Fitting a nanobody to a cyanobacterial transcriptional regulator

How do you grip a surface where acidic, basic and aromatic side chains sit side by side? Covering a ring shields it from water, but covering a charge is costly unless something replaces the water it loses. That was the problem posed by this site on a putative transcriptional regulator from Cyanophyceae.

Target sequence: MRLTTRATYSIRALLDLAMLGQVASVRAIAERQQIPAPYLEKLLIELRQAGLVCSQRGAQGGYRLARAPRRIPISAILAAVGESLDPLPAERAGAQQEGSADGLDWVTEALWRRIAQRVEQVLEETTLEDLYFDARSWQAAQSQGGGFVV

Starting nanobody: DVQLVESGGGLVQPGGSLRLSCAASGFTFSDYAMSWFRQAPGKEREFIGAITSTNGRTYYAVSEKGRFTISRDNSKNTLYLQMNSLRPEDTAVYYCAANKLGSGGSSEPNRIYWGQGTLVTVSS

Predicted structure:
């Protein structure tokens, strides 16, 4: 189970905006975060449609967050770009349905659903503010403040 | 009117423990993430850890190796740093900071405030 490229780039872009604290062009975000600019443009449109960023037009235009980082759960970012962490092992475990005891099939399915519920809970409880301080902690371990790539 | 006042610093023996406090006033304490920094003589100010505003999660610099614990009491507008197994290398001025991340619009800017610091000396 892992984040997709769409989810990862979306989180990194929003975290870049959170750290910057102002409007930034797509090109500037893409360069700092090493995301292909055309791909990032598409993600930012989706994030804007979900109300997570605001756009500004003009020569000094770009994007900024629509809400403070503490009000942006990671689950909202994933939903904005049509992503979920639905575990794929359930599809591979589906081969167990070739006629084992029916009660045991329900037990393994219930276990899987319990795991999925915990994953969803973590994504809902974790905010962009949390990731900001995760990144801050990592930068401190490298003993250097400065430029930031997530 | 914003104030962050650290206290609890002093002289402590190696292996000892110390609890620092940071009393906050002049802003809505529960809206701010709170953090601790320290600065040893001749060194740059270094991040120790933080505690978030929303869910109270804590984040620590990895170099800490689990000796320090950050907590907050929103009813008392106070941030705490519990330091255990202190070493001479922990000798520094300890600072608290308050950080409110905004959306980047003019009505919700990023804000940060600093305390004056409290000296911790770890020496036999």
């Amino acid at each position: 189970m892992r984040l997709t490229t769409r989810a990862t780039y979306s989180i990194r872009a929003l975290l870049d905006l959170a750290m910057l604290g102002q409007v930034a062009s797509v090109r500037a975000i893409a360069e700092r975060q090493q995301i292909p600019a055309p791909y990032l443009e598409k993600l930012l449109i989706e994030l804007r449609q979900a109300g997570l960023v605001c756009s500004q037009r003009g020569a000094q235009g770009g994007y900024r967050l629509a809400r403070a980082p503490r009000r942006i759960p990671i689950s909202a970012i994933l939903a904005a770009v049509g992503e979920s962490l639905d575990p794929l092992p359930a599809e591979r475990a589906g081969a167990q349905q070739e006629g084992s005891a029916d009660g045991l099939d329900w037990v393994t399915e219930a276990l899987w659903r319990r795991i999925a519920q915990r994953v969803e809970q973590v994504l809902e409880e974790t905010t962009l503010e949390d990731l900001y301080f995760d990144a801050r902690s990592w930068q401190a371990a490298q003993s250097q403040g400065g430029g930031f790539v997530v | 009117d914003v104030q962050l006042v650290e206290s609890g610093g002093g002289l402590v023996q190696p292996g000892g423990s110390l609890r620092l406090s940071c009393a906050a006033s002049g802003f809505t304490f529960s809206d701010y993430a709170m953090s601790w920094f320290r600065q040893a003589p001749g060194k740059e100010r270094e991040f120790i850890g933080a505690i978030t505003s929303t869910n109270g999660r804590t984040y620590y610099a990895v170099s800490e190796k689990g000796r320090f614990t950050i907590s907050r009491d929103n009813s008392k507008n106070t941030l705490y740093l519990q330091m255990n197994s202190l070493r001479p290398e922990d000798t520094a001025v300890y600072y608290c900071a308050a950080n409110k991340l905004g959306s980047g619009g003019s009505s919700e800017p990023n804000r940060i405030y600093w305390g004056q610091g409290t000296l911790v000396t770890v020496s036999s």

All structures and binding effects here were computed, and none was measured in an experiment. Numbering runs sequentially along each chain, without an antibody scheme. Residues belong to the nanobody unless marked as the target's, and CDR1 to CDR3 are its binding loops.

1. Mutating alanine 33 to phenylalanine in CDR1 and leucine 101 to serine in CDR3 brought a steep decline in predicted binding from the starting design. Ala33 had rested against target Phe133, and Leu101 against target Pro69, Glu129 and Tyr132. The new design could not be placed reliably, so crowding at 33 and lost hydrophobic contact at 101 were only possible explanations.

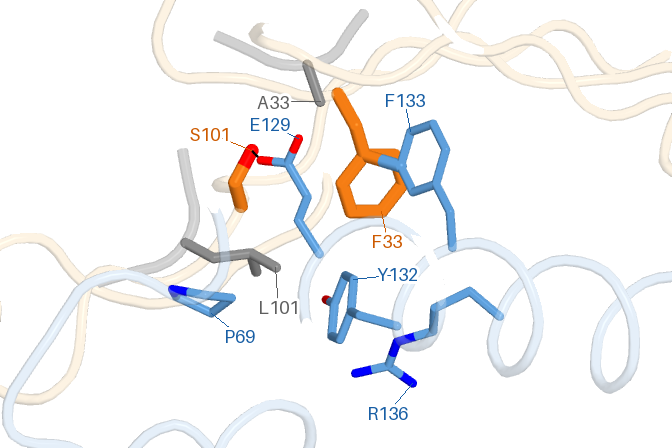
Alanine 33 to phenylalanine and leucine 101 to serine, with old side chains gray, new ones orange, and target Pro69, Glu129, Tyr132, Phe133 and Arg136 blue. Here and below, any dashes link polar atoms that lie close in one sampled model; the description keeps to bonds found in a majority of the models.

2. The design with glycine 102 to lysine and glutamate 108 to glycine, both in CDR3, was a much weaker predicted binder than the start. Gly102 had brushed the target loop around Ala68, while Glu108 had formed a salt bridge with target Arg71. No trustworthy binding position emerged, though glycine could not have kept that charge pair.

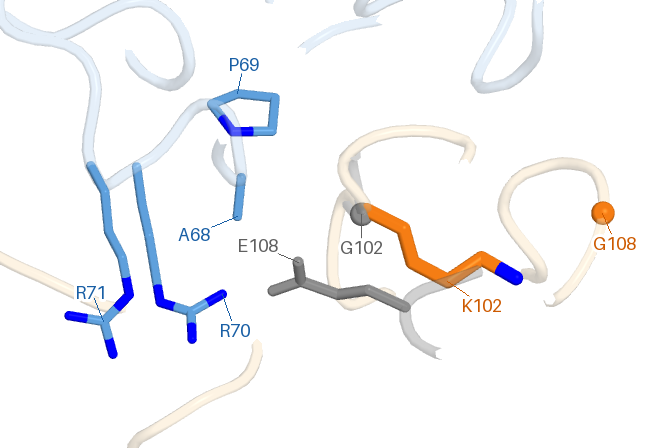
Glycine 102 to lysine and glutamate 108 to glycine, beside target Ala68 through Arg71.

3. Changing glycine 105 to serine and isoleucine 112 to glutamate in CDR3 was predicted to enhance affinity over the start. Ser105 settled against target Arg64, which glycine had only grazed, while position 112 made no lasting contact in either form. Elsewhere, Glu46 reached target Gly145, and Asn110 hydrogen-bonded to the backbone of target Ala18. Either mutation may have helped, and both were carried forward.

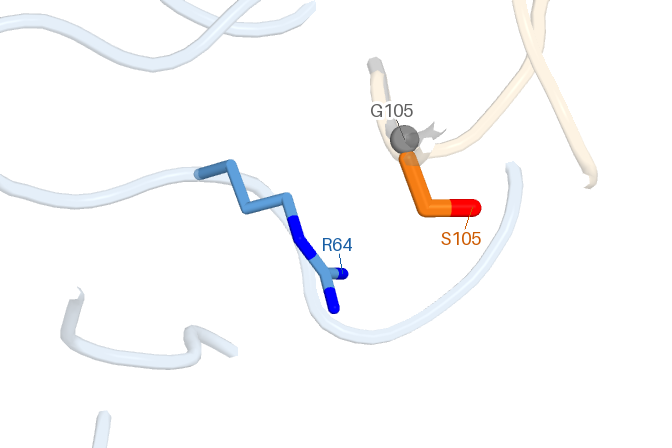
Glycine 105 to serine, beside target Arg64.

4. For serine 53 to histidine in CDR2 and asparagine 99 to tryptophan in CDR3, the predicted outcome was a loss against the best design so far. Both original residues had touched the target only lightly. His53 met target Arg70 and hydrogen-bonded to target Glu129, and Trp99 lay against target Phe133. Glu46 lost its contact, but the contacts overall did not explain the decline.

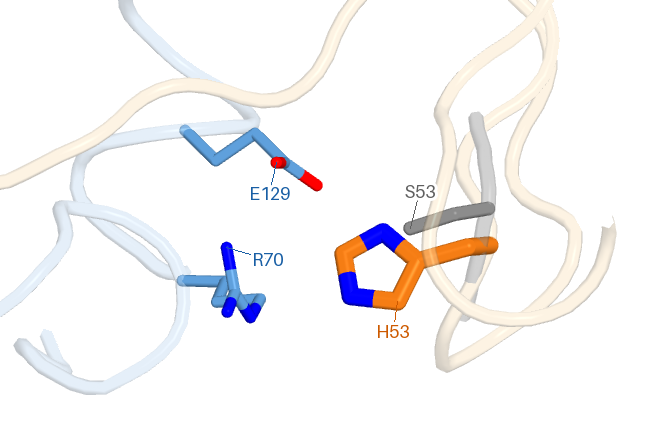
Serine 53 to histidine, with target Arg70 and Glu129.

5. With arginine 57 to asparagine in CDR2 and asparagine 99 to phenylalanine, the modelled hold on the target tightened. Position 57 traded a salt bridge with target Asp130 for a hydrogen bond, and Asn110 lost its bond to the target backbone. Position 99 went from skimming target Arg136 to packing against target Phe133, plausibly helping to shield that ring from water. Both mutations were kept.

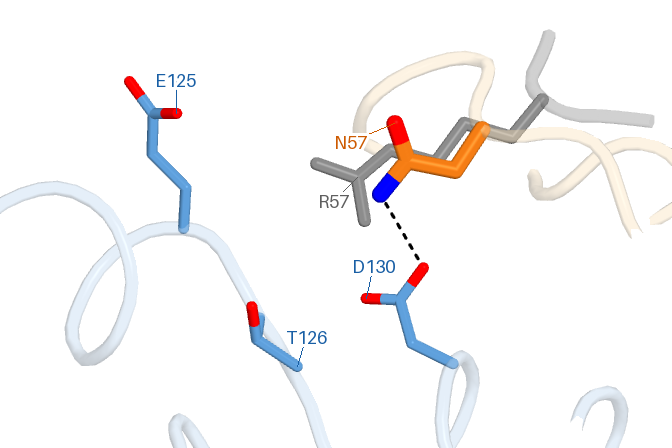
Arginine 57 to asparagine, with target Glu125, Thr126 and Asp130.

6. Introducing aspartate 31 to tyrosine in CDR1 and threonine 54 to valine in CDR2 improved predicted binding over design 5. Tyr31 barely reached target Arg70, giving up aspartate's salt bridge, while Val54 kept threonine's contact with that arginine. Ala33 gained packing against target Glu129, and Asn55 against target Glu125, so a closer overall fit may have outweighed the lost charge pair. Both mutations were carried forward.

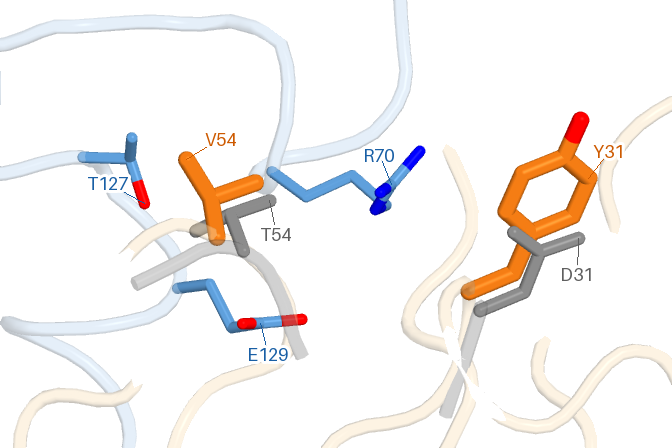
Aspartate 31 to tyrosine and threonine 54 to valine, with target Arg70, Thr127 and Glu129.

7. The design with tyrosine 59 to glutamate in CDR2 and glycine 102 to valine was a far weaker predicted binder than design 6, the best design so far. Tyr59 had hydrogen-bonded to target Asp130 and lain across target Phe133 and Asp134. Glu59 put a negative charge near both aspartates, probably repelling them. Val102 reached target Gly21, but the Glu108 salt bridge disappeared.

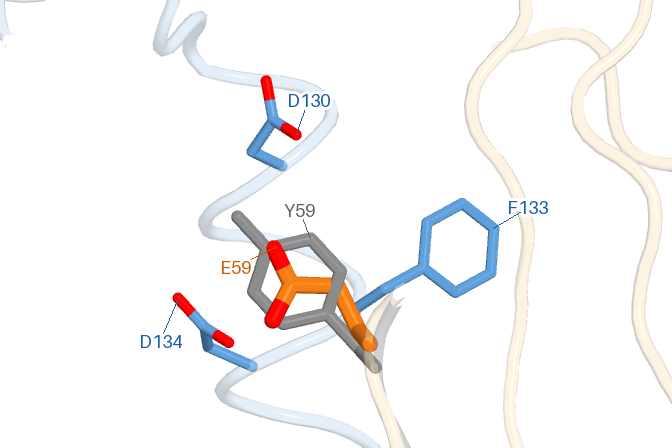
Tyrosine 59 to glutamate, with target Asp130, Phe133 and Asp134.

8. Changing tyrosine 31 to tryptophan and glutamate 108 to glycine was predicted to reduce affinity sharply relative to design 6. The larger ring at 31 still only brushed target Arg70. Gly108 gave up the salt bridge to target Arg71, and Ser103 lost its backbone hydrogen bond to target Leu65, suggesting a less securely anchored CDR3.

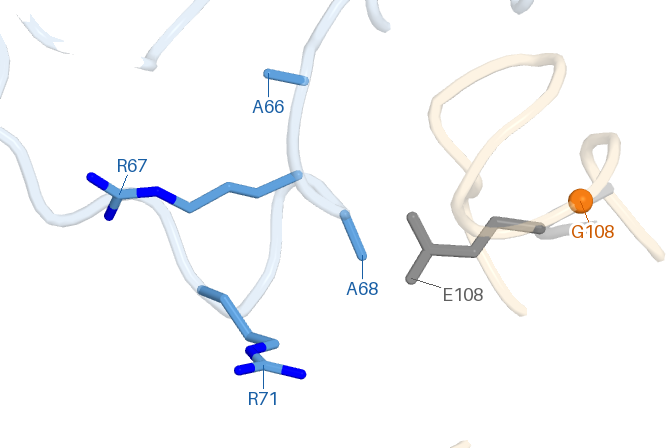
Glutamate 108 to glycine, with target Ala66, Arg67, Ala68 and Arg71.

9. The computed outcome for serine 53 to tryptophan and asparagine 55 to lysine, both in CDR2, was a heavy loss. In design 6, Ser53 hydrogen-bonded to target Arg70 and Glu129, whereas Trp53 found no stable partner. Lys55 kept the bond to the backbone of target Glu125 and added a salt bridge to target Asp130. That apparently could not compensate, especially as Ala33, Thr52 and Val54 lost packing.

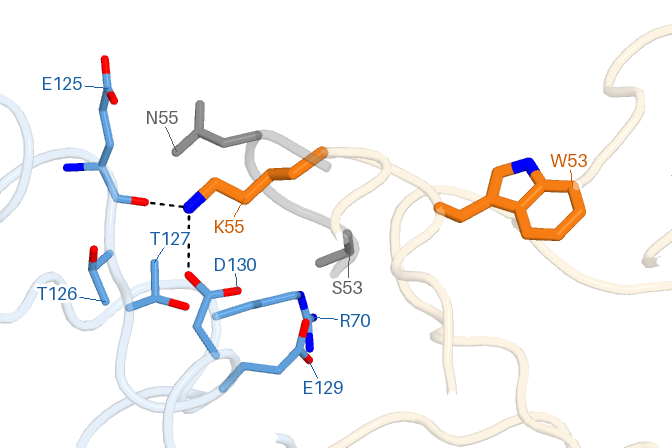
Serine 53 to tryptophan and asparagine 55 to lysine, with target Arg70, Glu125, Glu129 and Asp130.

10. With asparagine 55 to glutamine and glycine 102 to tyrosine, the predicted hold loosened greatly from design 6. Gln55 still touched target Glu125 but no longer bonded to its backbone, and Tyr102, for all its bulk, only skimmed target Ala68 and Pro69. Contacts also slipped at Ala33, Phe37 and Ser53, hinting at a wider disturbance.

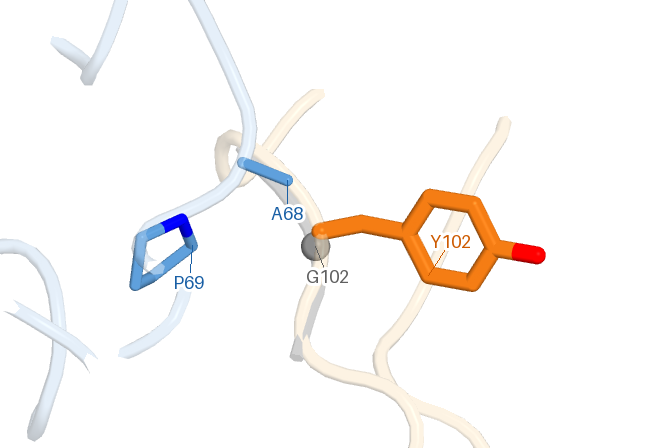
Glycine 102 to tyrosine, beside target Ala68 and Pro69.

11. Mutating threonine 52 to tyrosine and asparagine 57 to leucine in CDR2 gave a large decline in predicted binding from design 6. Both original residues had engaged target Asp130, Thr52 by packing and Asn57 by a hydrogen bond. The new complex was too uncertain to interpret, but surrounding a carboxylate with bulkier, greasier groups could have been costly.

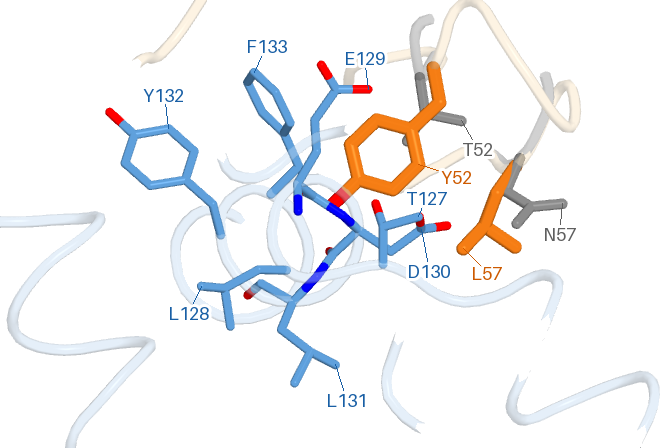
Threonine 52 to tyrosine and asparagine 57 to leucine, laid onto the earlier design's pose beside target Thr127 through Phe133.

12. The design with tyrosine 31 to aspartate and asparagine 57 to arginine, both starting residues, was a weaker predicted binder than design 6. Arg57 regained its salt bridge to target Asp130 and bonded to target Thr126, but Asp31, like tyrosine, only grazed target Arg70. Lys100 now sat near that positive arginine, and Ala33, Phe37 and Thr52 lost packing, which may have outweighed the gains.

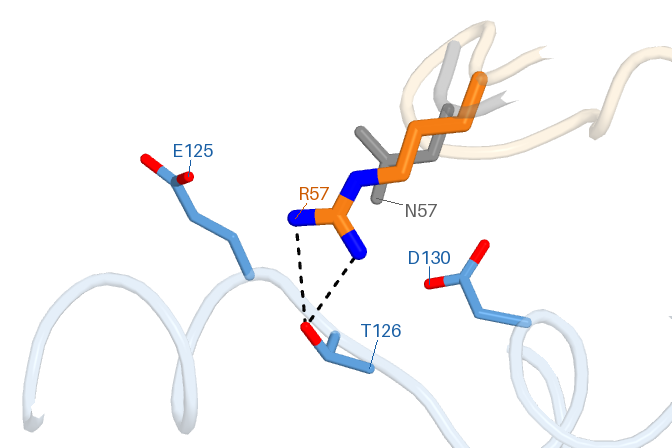
Asparagine 57 to arginine, with target Glu125, Thr126 and Asp130.

13. Changing tyrosine 59 to lysine and serine 103 to tryptophan was predicted to reduce affinity greatly against design 6. Lys59 replaced tyrosine's hydrogen bond with salt bridges to target Asp130 and Asp134. In CDR3, Trp103 spread along the target loop but lost the backbone bond to target Leu65, and Glu108 parted from target Arg71. The new charge pairs seemingly could not replace the interactions given up.

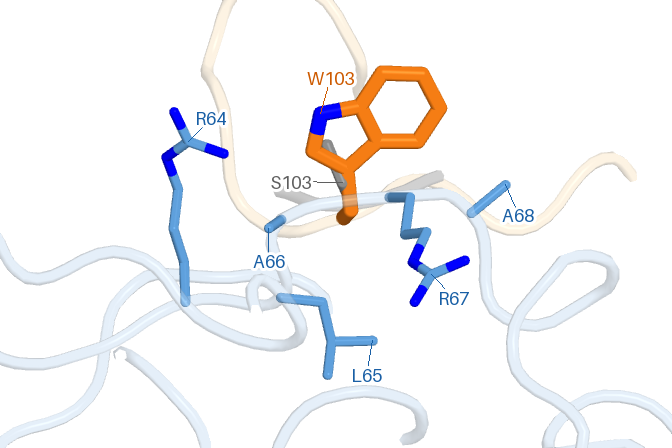
Serine 103 to tryptophan, along target Arg64 through Ala68.

14. For threonine 52 to glutamate and tyrosine 59 to glutamate, the predicted outcome against design 6 was a large loss. Thr52 and Tyr59 had both leaned on target Asp130. No dependable arrangement of the complex was found, although repulsion between the added carboxylates and this acidic patch was a reasonable suspect.

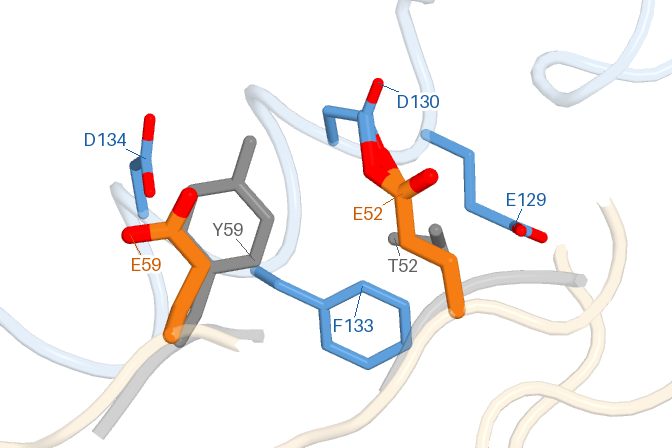
Threonine 52 to glutamate and tyrosine 59 to glutamate, with target Glu129, Asp130, Phe133 and Asp134.

15. With tyrosine 31 to leucine and glutamate 108 to glycine, the modelled hold became much looser than in design 6. Leu31 stayed at the fringe of target Arg70, as tyrosine had. The salt bridge to target Arg71 vanished, along with packing by Asn55 and Ser105. The resemblance to design 8 pointed toward position 108 without isolating it.

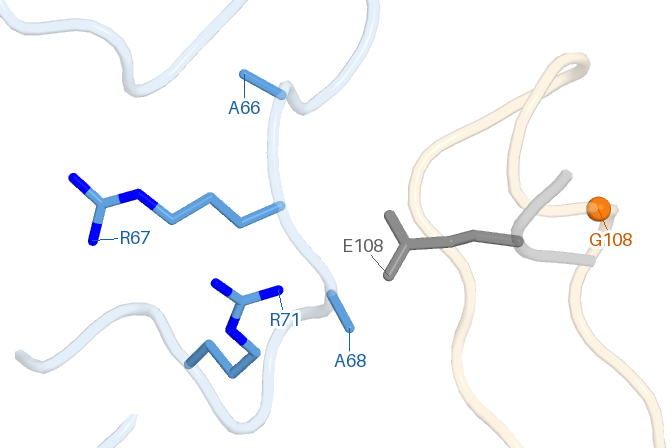
Glutamate 108 to glycine, beside target Arg71 and Ala66 through Ala68.

16. Introducing alanine 50 to arginine and tyrosine 59 to isoleucine in CDR2 produced a steep drop in predicted binding from design 6. Ala50 and Tyr59 had both bordered target Phe133. The mutant's placement was unreliable, but arginine may have been too large for alanine's space, and isoleucine had no hydroxyl to offer target Asp130.

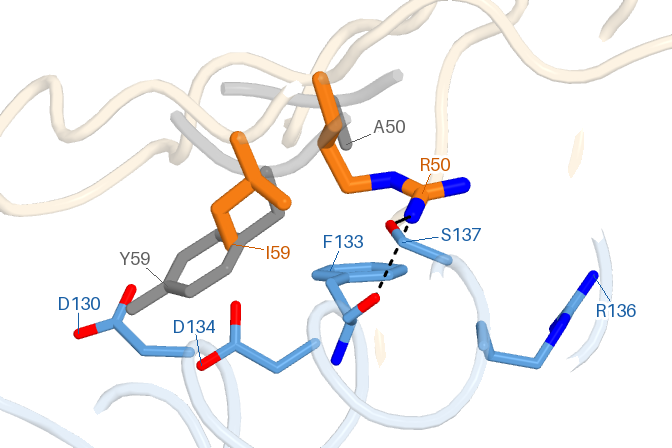
Alanine 50 to arginine and tyrosine 59 to isoleucine, with target Asp130, Phe133, Asp134 and Arg136.

17. The design with tyrosine 31 to lysine and glycine 102 to tyrosine was a far weaker predicted binder than design 6. Lys31 pressed against target Arg70, which tyrosine had hardly reached, while Tyr102 made only glancing contact, as glycine had. Phe37, Leu101 and Ser105 each lost packing. One possibility was that CDR3 needed glycine's small size or backbone freedom.

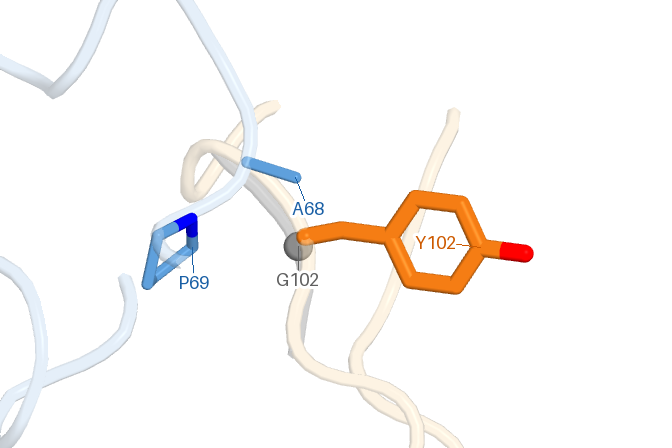
Glycine 102 to tyrosine, with target Ala68 and Pro69.

18. Changing asparagine 55 to lysine and glutamate 108 to glutamine was predicted to reduce affinity relative to design 6. Lys55 touched target Glu125 without asparagine's bond to its backbone, and Ser53 lost its bond to target Arg70. Gln108, similar to glutamate in shape but neutral, left target Arg71 and merely brushed target Arg67 and Ala68, suggesting that the charge mattered.

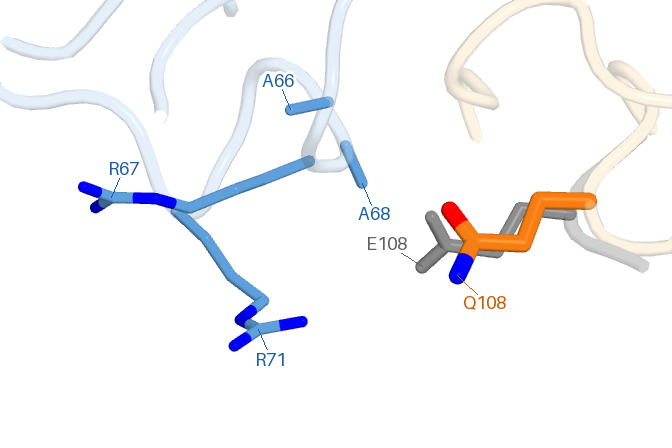
Glutamate 108 to glutamine, with target Ala66, Arg67, Ala68 and Arg71.

Design 6 was the best overall, with a confidently modelled interface and far better predicted binding than the start. It carried Tyr31, Val54, Asn57, Phe99, Ser105 and Glu112. These arrived in pairs, so none earned individual credit.

Final nanobody: DVQLVESGGGLVQPGGSLRLSCAASGFTFSYYAMSWFRQAPGKEREFIGAITSVNGNTYYAVSEKGRFTISRDNSKNTLYLQMNSLRPEDTAVYYCAAFKLGSGSSSEPNREYWGQGTLVTVSS

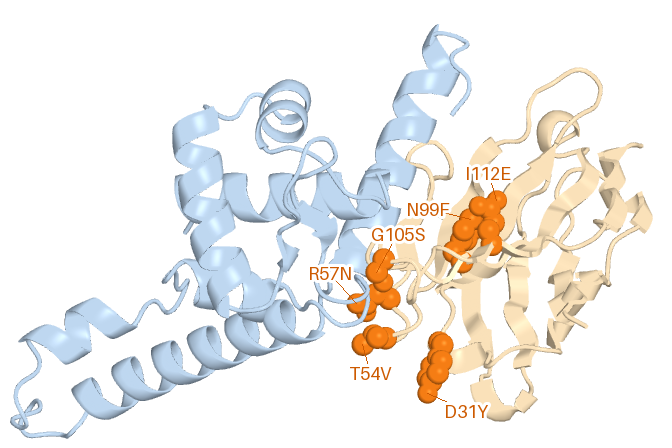
The final complex, with the target pale blue, the nanobody pale orange and side chains that differ from the start as orange spheres.

What did this target want? The predictions favored a hydrophobic cradle for target Phe133, built from small Ala33 and Ala50 and aromatic Phe47, Tyr59 and Phe99. Along the acidic stretch of target Glu125, Glu129 and Asp130, they favored neutral polar residues: Thr52, Ser53, Asn55, Asn57 and the hydroxyl of Tyr59. Facing target Arg64 through Arg71, they favored hydrophobic Leu101, compact residues at 102, 103 and 105, and a negative charge at 108.

The predictions argued against designs that added bulk at 33, 50, 52, 53, 102 or 103, lengthened the side chain at 55, replaced Tyr59 or removed the charge of Glu108. They did not reward new salt bridges when established packing and hydrogen bonds were lost along the way.